User: How does this starting minibinder sit on its target, a bacterial DksA/TraR C4-type zinc finger domain-containing protein?

Target: MNTDIYKTKLEEEKKLLEEELKTMGKVDKTGDWEATPESEIKAQDVEDEGDMADRAEDYEERSSTLSVLESRLGDVNRALSLIENGQYGICEICKNKIEEVRLEVNPSARTCETCMKKVI

Starting design: SMRERLERIGKLANLIMKWTIEPIEEKAKNLSEEGIKKLIERYFPFAKIILPLLFQLMINIIKEYKNQ

This is the structural model for those sequences.
Amino acid sequence: MNTDIYKTKLEEEKKLLEEELKTMGKVDKTGDWEATPESEIKAQDVEDEGDMADRAEDYEERSSTLSVLESRLGDVNRALSLIENGQYGICEICKNKIEEVRLEVNPSARTCETCMKKVI
Amino acid sequence: SMRERLERIGKLANLIMKWTIEPIEEKAKNLSEEGIKKLIERYFPFAKIILPLLFQLMINIIKEYKNQ
């Protein structure tokens, strides 16, 4: 599988995400940065697309937007690692290939579209 | 600075739109109007979800500097 296009997209997003998270850490050194990755708790019930909007609506606090960026950076780093290991584009649930359409709009996707619907 | 942060969030939004539009442009060449509608419906859901979150982040950034 040629992953160069996806790697380029992931690296572009990673740079922007890291820069913003560093800025938020510099501005708010009191502990907002230590906010646990609550995405870990909700990752099982959450796809990057659907549940991110719902979480923003449920949380009016600044920590909700920080969690979205951290979750996204985590997924980006995972996808880059999978590219490096030659395992990119495989659904974590069913082990089938993730649809090209899905990877084109969200290169950090961890599940295929079918499995995403089951989790939702 | 506020400007640099807003520009960075704007760049993130632009990446999402670019990733959505480029495949549509490529795949739409031989489709009927109904096929084009389905293609857009397949590709835009991600952008539709993430862009409002980026917009809220911009609002939060502006509020930070307003409170200096």

Expert: It lies against a mostly helical surface using two helices of its own. All structures and binding outcomes here are computed by a model rather than measured.

On binder helix 1, R5 and R8 form salt bridges with target E20, L12 rests against target L16 and L17, and W19 spans target K9, E13, V105 and P107. On helix 2, binder Y43 and F46 gather around target V105, while binder L53 and L57 meet target V68 and L69. This is our initial working design, and each candidate is compared with the working design of the moment.

User: What does I61R do?

Expert: I61R is predicted to diminish binding sharply. Binder I61, on helix 2, only grazes target E20. Arginine might seem a natural partner for that glutamate, but the candidate has no reliable pose, and the faint original contact does not explain the loss.

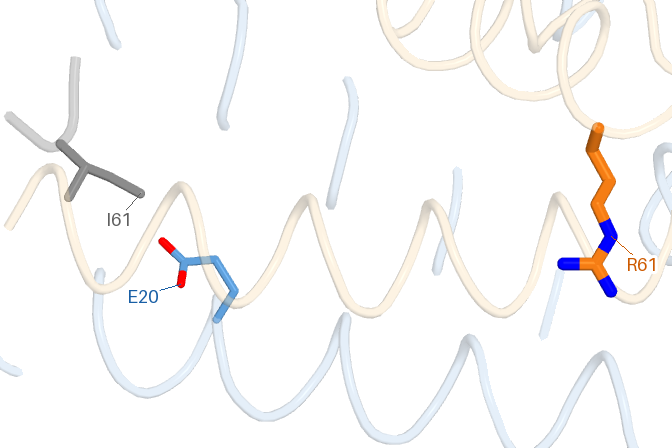
I61R is overlaid on the earlier pose near target E20, with the old side chain gray, the new one orange and the target residue blue. Each close-up shows one of several predicted models, with close polar atoms joined by dashes; only those that persist from model to model count as bonds in the text.

User: And L12I, on helix 1?

Expert: L12I is predicted to diminish binding greatly. Binder L12 nestles against target L16 and L17, and with isoleucine the binder cannot be placed confidently. Both residues are hydrophobic, but isoleucine branches closer to the backbone, so this patch probably depends on shape as well.

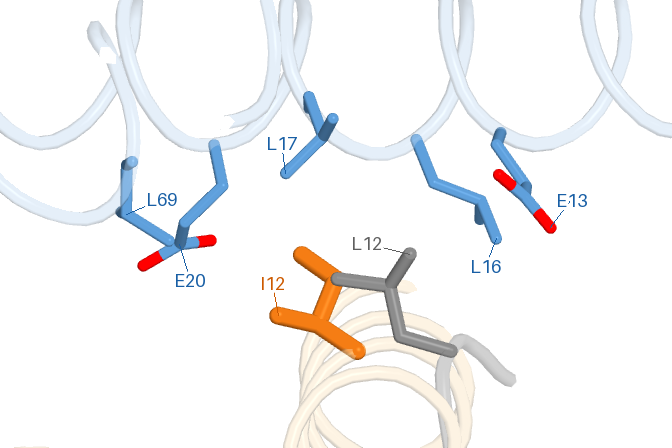
L12I is shown among target E13, L16, L17, E20 and L69.

User: What happens with W19R?

Expert: This mutation is predicted to diminish binding steeply. The binder's tryptophan bridges target K9 and E13 on one side and V105 and P107 on the other. Arginine yields no dependable pose, perhaps because a flexible, charged chain cannot replace that broad ring.

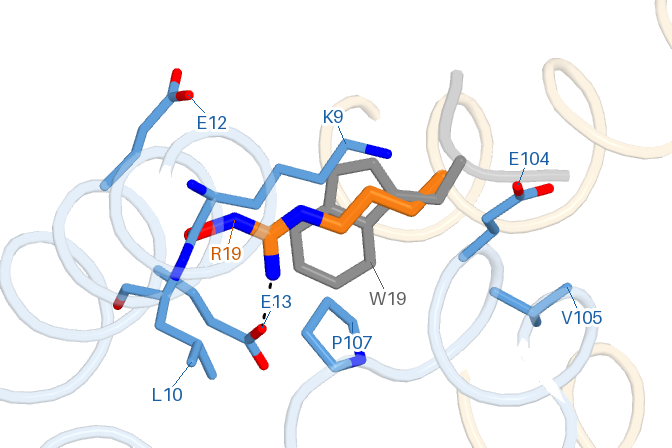
W19R appears with target K9, E13, V105 and P107.

User: How about W19Q?

Expert: W19Q is also predicted to diminish binding severely, and its placement is uncertain. Glutamine is uncharged, so arginine's charge is unlikely to be the whole story. Both mutations remove the large aromatic surface that covers target V105 and P107.

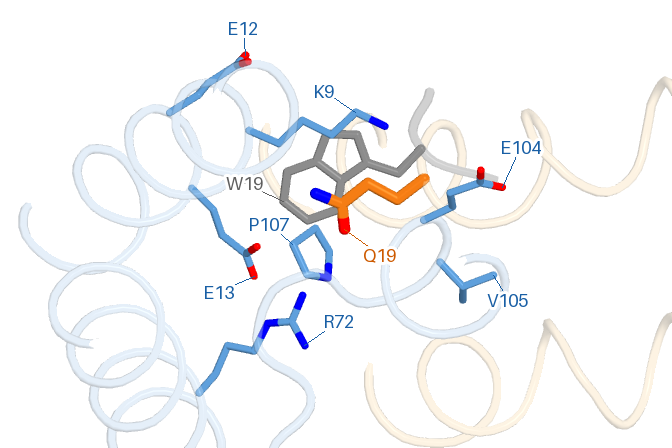
W19Q is drawn beside target K9, E13, V105 and P107.

User: What about K11A together with L12N?

Expert: The pair is predicted to diminish binding heavily. Binder K11 and L12 both lean on target L16, and L12 also reaches target L17. No trustworthy pose emerges. Shortening one side chain and making the other polar plausibly uncovers those leucines, though the effects cannot be separated.

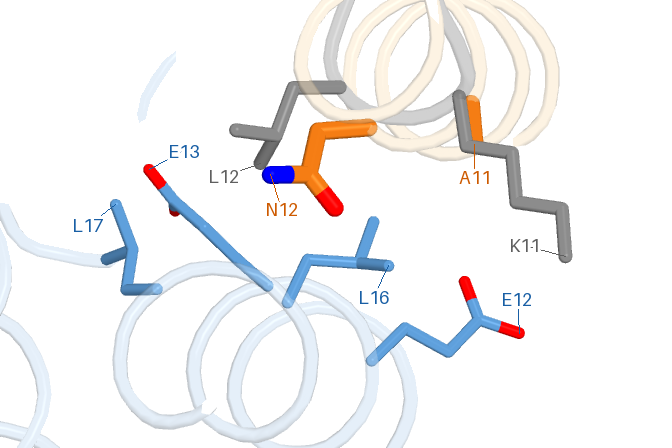
K11A and L12N are overlaid on the earlier pose near target L16 and L17.

User: And T20L with F46R?

Expert: Together they are predicted to diminish binding. Binder T20 on helix 1 just brushes target V105, whereas F46 on helix 2 contacts target R72, V105 and N106. The new pose is unresolved. Trading a ring for a positive charge near target R72 could be unfavorable, but T20L may contribute too.

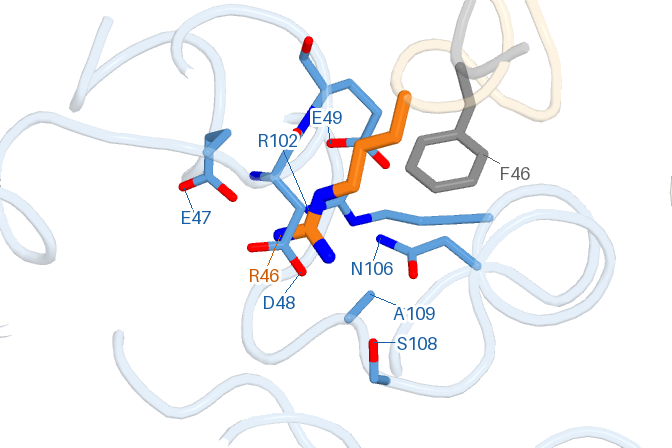
F46R is overlaid on the earlier pose, with target residues including R102, N106 and S108.

User: How does L15Y fare?

Expert: L15Y is predicted to diminish binding by a wide margin. Binder L15, on helix 1, lies against target E12. Tyrosine's longer, rigid ring may not fit there, although without a credible pose this remains a guess.

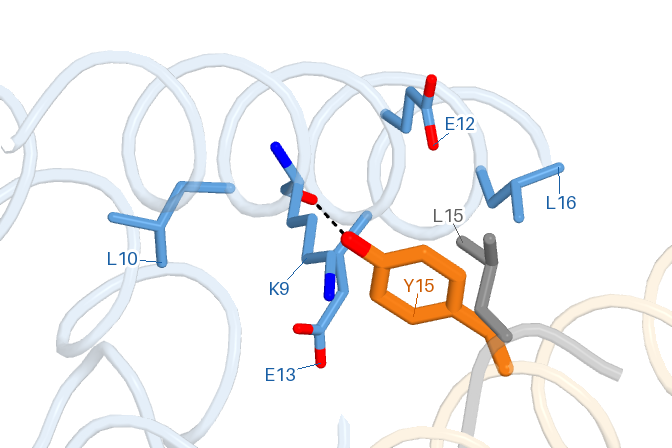
L15Y is shown with target K9, E12, E13 and L16.

User: What does L53D do on helix 2?

Expert: L53D is predicted to leave binding about unchanged, and it is not kept. Aspartate touches target V68 as leucine does, while binder W19 loses target E13 and binder F46 loses target R72. Tolerance of a charge suggests that position 53 need not be hydrophobic.

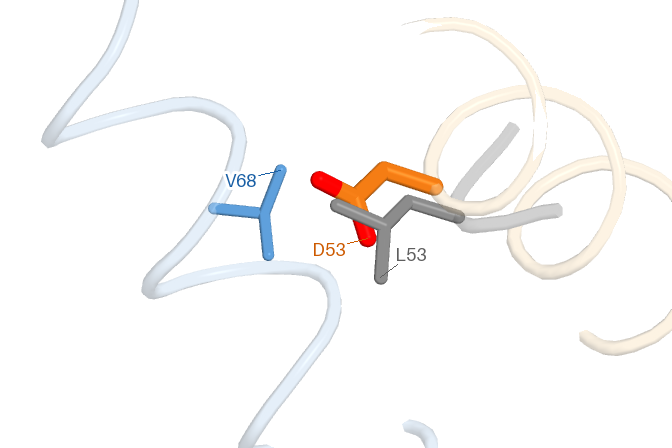
L53D is shown beside target V68, with the old binder overlaid on the new pose.

User: And L53V combined with E64W?

Expert: That candidate is predicted to diminish binding strongly. It changes the binder residue against target V68 and removes the charge that pairs binder E64 with target R62. With no reliable pose, the lost salt bridge, the bulky tryptophan and valine's branching all remain possible causes.

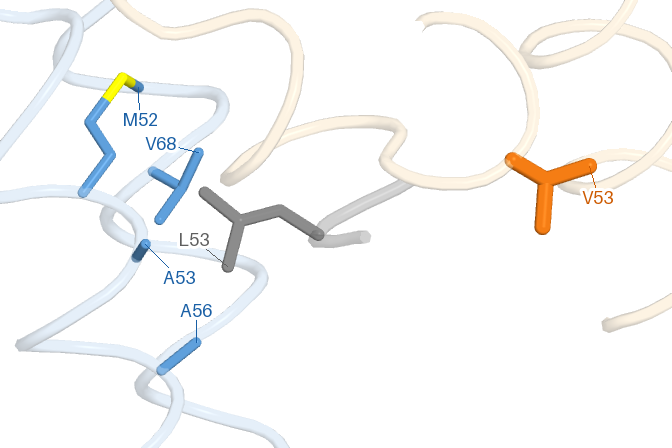
L53V is overlaid on the earlier pose with target M52, A53, A56 and V68.

User: What about L57V?

Expert: L57V is predicted to boost binding, and it enters the working design. On helix 2, leucine contacts target L69, while valine meets target T65. Elsewhere, binder N60 gains a hydrogen bond to target T65, binder I50 reaches target R72, and binder R8 adds close contact with target E20. The shorter side chain may let the helices settle more snugly while keeping this spot nonpolar.

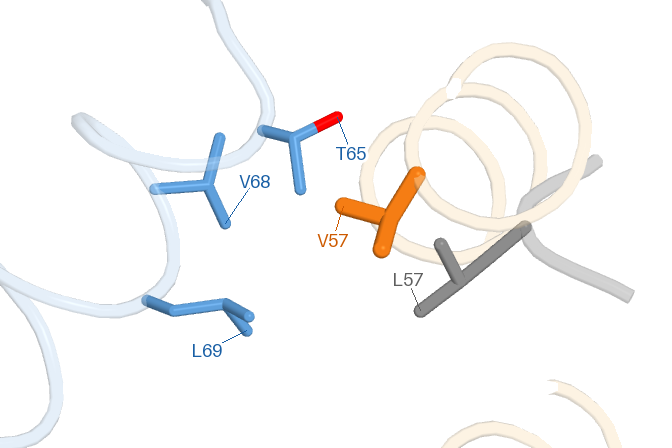
L57V is drawn with target T65, V68 and L69.

User: From there, what do W19R and F46Q do?

Expert: They are predicted to diminish binding drastically. Binder W19 and F46 both supply rings around target V105, and without them no convincing pose appears. W19R has a similarly large effect alone in the starting design, so this says little about F46Q.

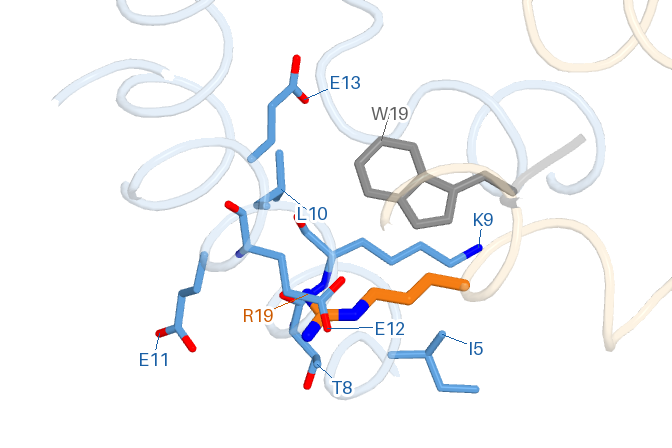
W19R is overlaid on the earlier pose near target K9, E12 and E13.

User: How does I50W compare?

Expert: I50W is predicted to diminish binding. Binder I50, on helix 2, touches target R72; tryptophan keeps that contact and adds target V68. The contacts do not explain the decline, but they show that touching more of the target need not help.

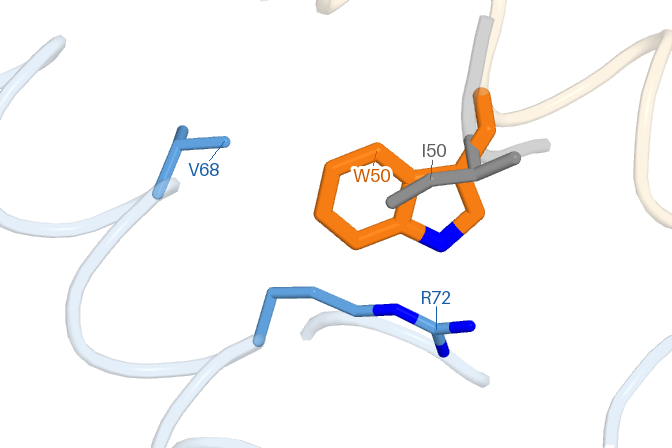
I50W appears beside target V68 and R72.

User: And I49E with L53Q?

Expert: This pair is predicted to boost binding greatly, and both join L57V in the working design. On helix 2, binder I49 hardly reaches target M116, whereas glutamate rests against it and forms a salt bridge with target R102. Binder Q53 retains the contact with target V68. Binder F46 also shifts, leaving target R72 and N106 for V101, R102 and E113. The new charge pair is a plausible cause, but neither mutation is examined alone.

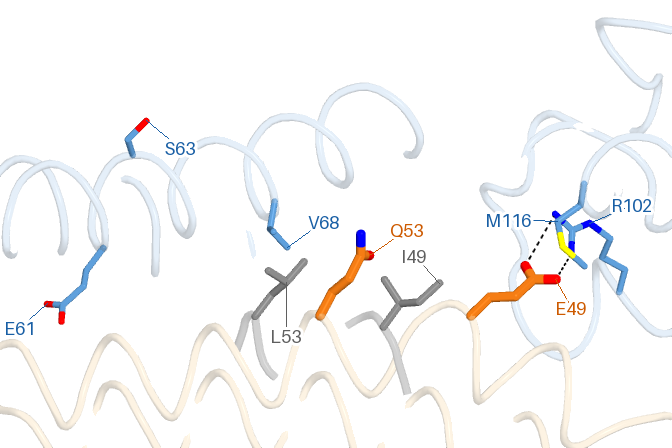
I49E and L53Q are shown with target V68, R102 and M116.

User: What comes of Y43H with K63L?

Expert: The combination is predicted to diminish binding. Binder Y43 contacts target V101, E104 and V105 and hydrogen bonds to that glutamate; histidine keeps only V101. Farther along helix 2, binder K63 has a salt bridge with target E61, which leucine merely skims. Binder P23 gains contact with target E104, apparently too little to compensate. Either loss could matter.

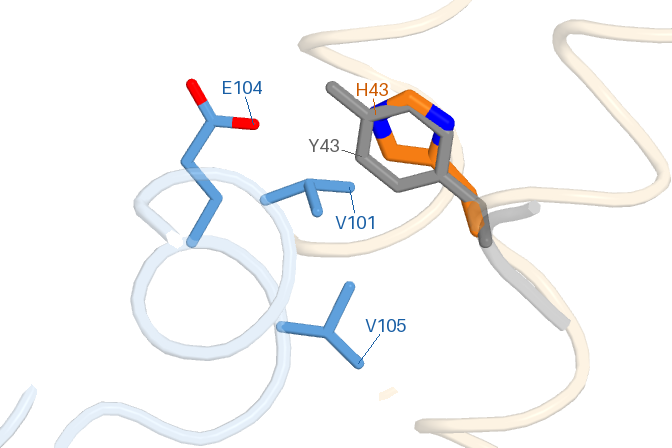
Y43H is drawn beside target V101, E104 and V105.

User: What about R8I and I16K, both on helix 1?

Expert: These are predicted to diminish binding sharply. Isoleucine at binder position 8 still touches target E19 and E20, but loses arginine's salt bridge to E20, hydrogen bond to T23 and contact with L16. Binder I16 only grazes target V105; lysine pairs with target E13 but lies near the positive target R72. Binder I50 gains target V105, while binder R42 loses its bridge to target E113. Lost polar contacts and repulsion may together outweigh the gains.

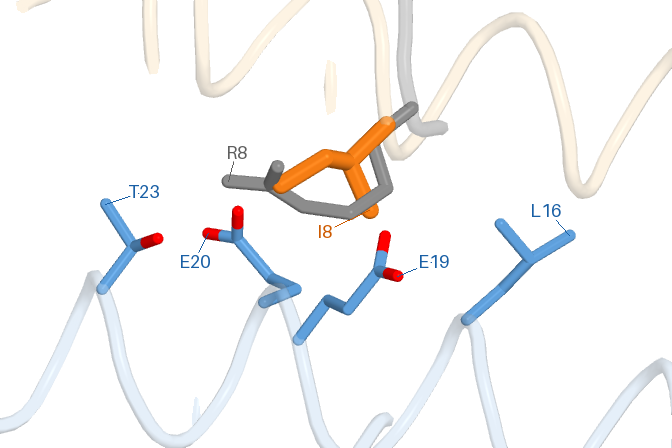
R8I is shown with target L16, E19, E20 and T23.

User: And R8F by itself?

Expert: R8F is predicted to diminish binding severely, leaving no dependable pose. Phenylalanine can supply neither the salt bridge to target E20 nor the hydrogen bond to target T23. Both replacements of binder R8 are consistent with a need for its charged tip.

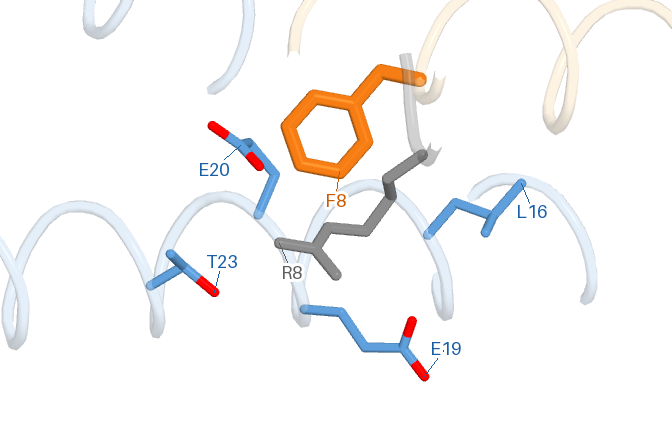
R8F is overlaid on the earlier pose beside target L16, E19, E20 and T23.

User: What does R5G do?

Expert: It is predicted to diminish binding greatly. Binder R5 pairs with target E20 and lies against T23, despite being near the positive target R62. The glycine candidate cannot be placed reliably. It lacks the side chain for those contacts, and its flexibility may also loosen helix 1.

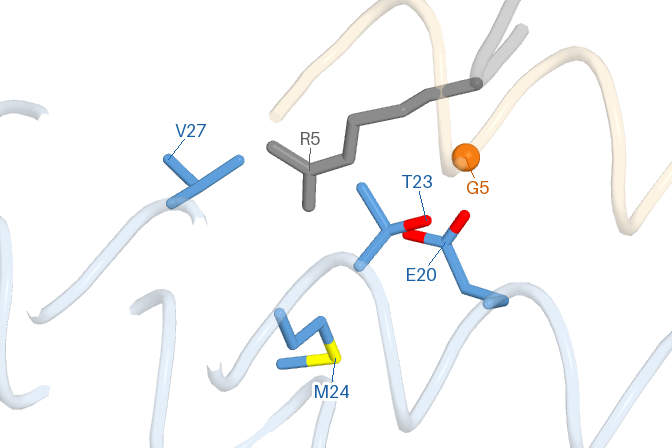
R5G is overlaid on the earlier pose near target E20, T23 and M24.

User: How about P23N?

Expert: P23N is predicted to diminish binding steeply. Binder P23, in helix 1, scarcely meets target E104, and asparagine makes fuller contact with it, so the contacts do not account for the result. Proline may help shape the helix in a way that suits this surface.

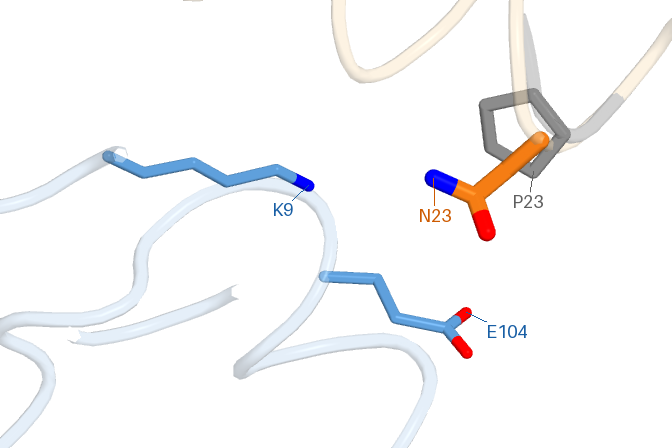
P23N appears with target K9 and E104.

User: And V57N with K63R?

Expert: Those mutations are predicted to diminish binding strongly. Binder V57 touches target T65 and V68, while asparagine keeps only T65. Arginine at binder position 63 preserves the charge, yet loses the salt bridge to target E61 and finds no lasting partner. On helix 1, binder R8 loses target L16 and binder L12 loses target E13, suggesting a wider shift that cannot be assigned to either mutation.

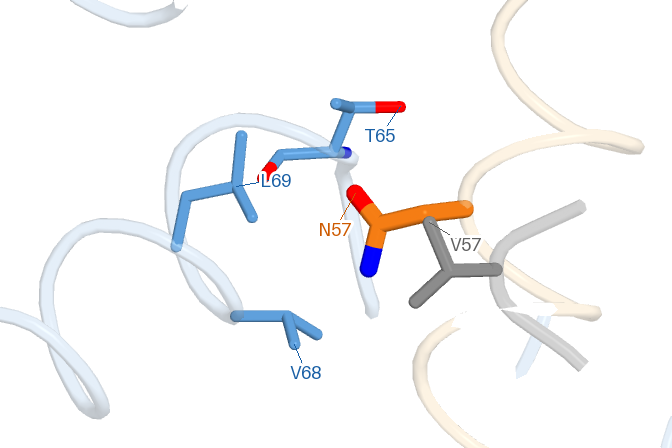
V57N is drawn with target T65, V68 and L69.

User: Which design is best overall?

Expert: The working design carrying I49E, L53Q and L57V, which together are predicted to boost binding greatly over the start.

Final design: SMRERLERIGKLANLIMKWTIEPIEEKAKNLSEEGIKKLIERYFPFAKEILPQLFQVMINIIKEYKNQ

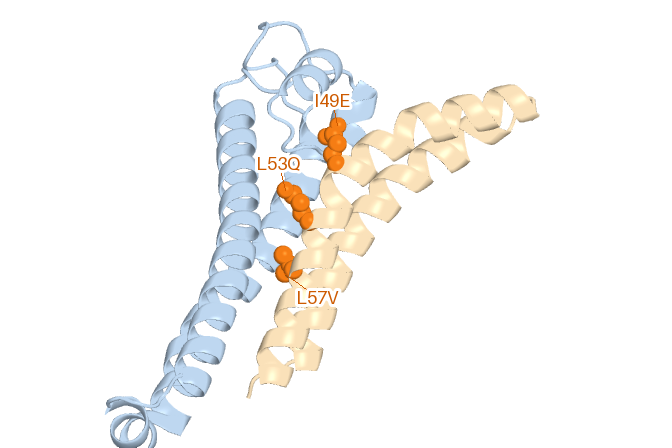
The whole final complex shows the target in pale blue and the binder in pale orange, with side chains that differ from the start as orange spheres.

User: What does this target want from a binder?

Expert: On binder helix 1, the predictions favor arginines at 5 and 8 facing target E20, leucines at 12 and 15 along the target's first helix, tryptophan at 19 spanning target K9, V105 and P107, and proline at 23.

On helix 2, they favor a compact valine at 57 against target T65 and V68. Paired mutations give less direct support for binder aromatics at 43 and 46 around target V101 and V105, glutamate at 49 facing target R102, and lysine at 63 facing target E61. Binder position 53 accepts a polar side chain.

The predictions argue against removing the helix 1 arginines at 5 and 8, replacing binder W19 with a polar chain, putting large rings at 15 or 50, or placing arginine at 61. Even a conservative swap such as L12I can be costly, so side chains appear to need the shape of their site as well as its chemistry.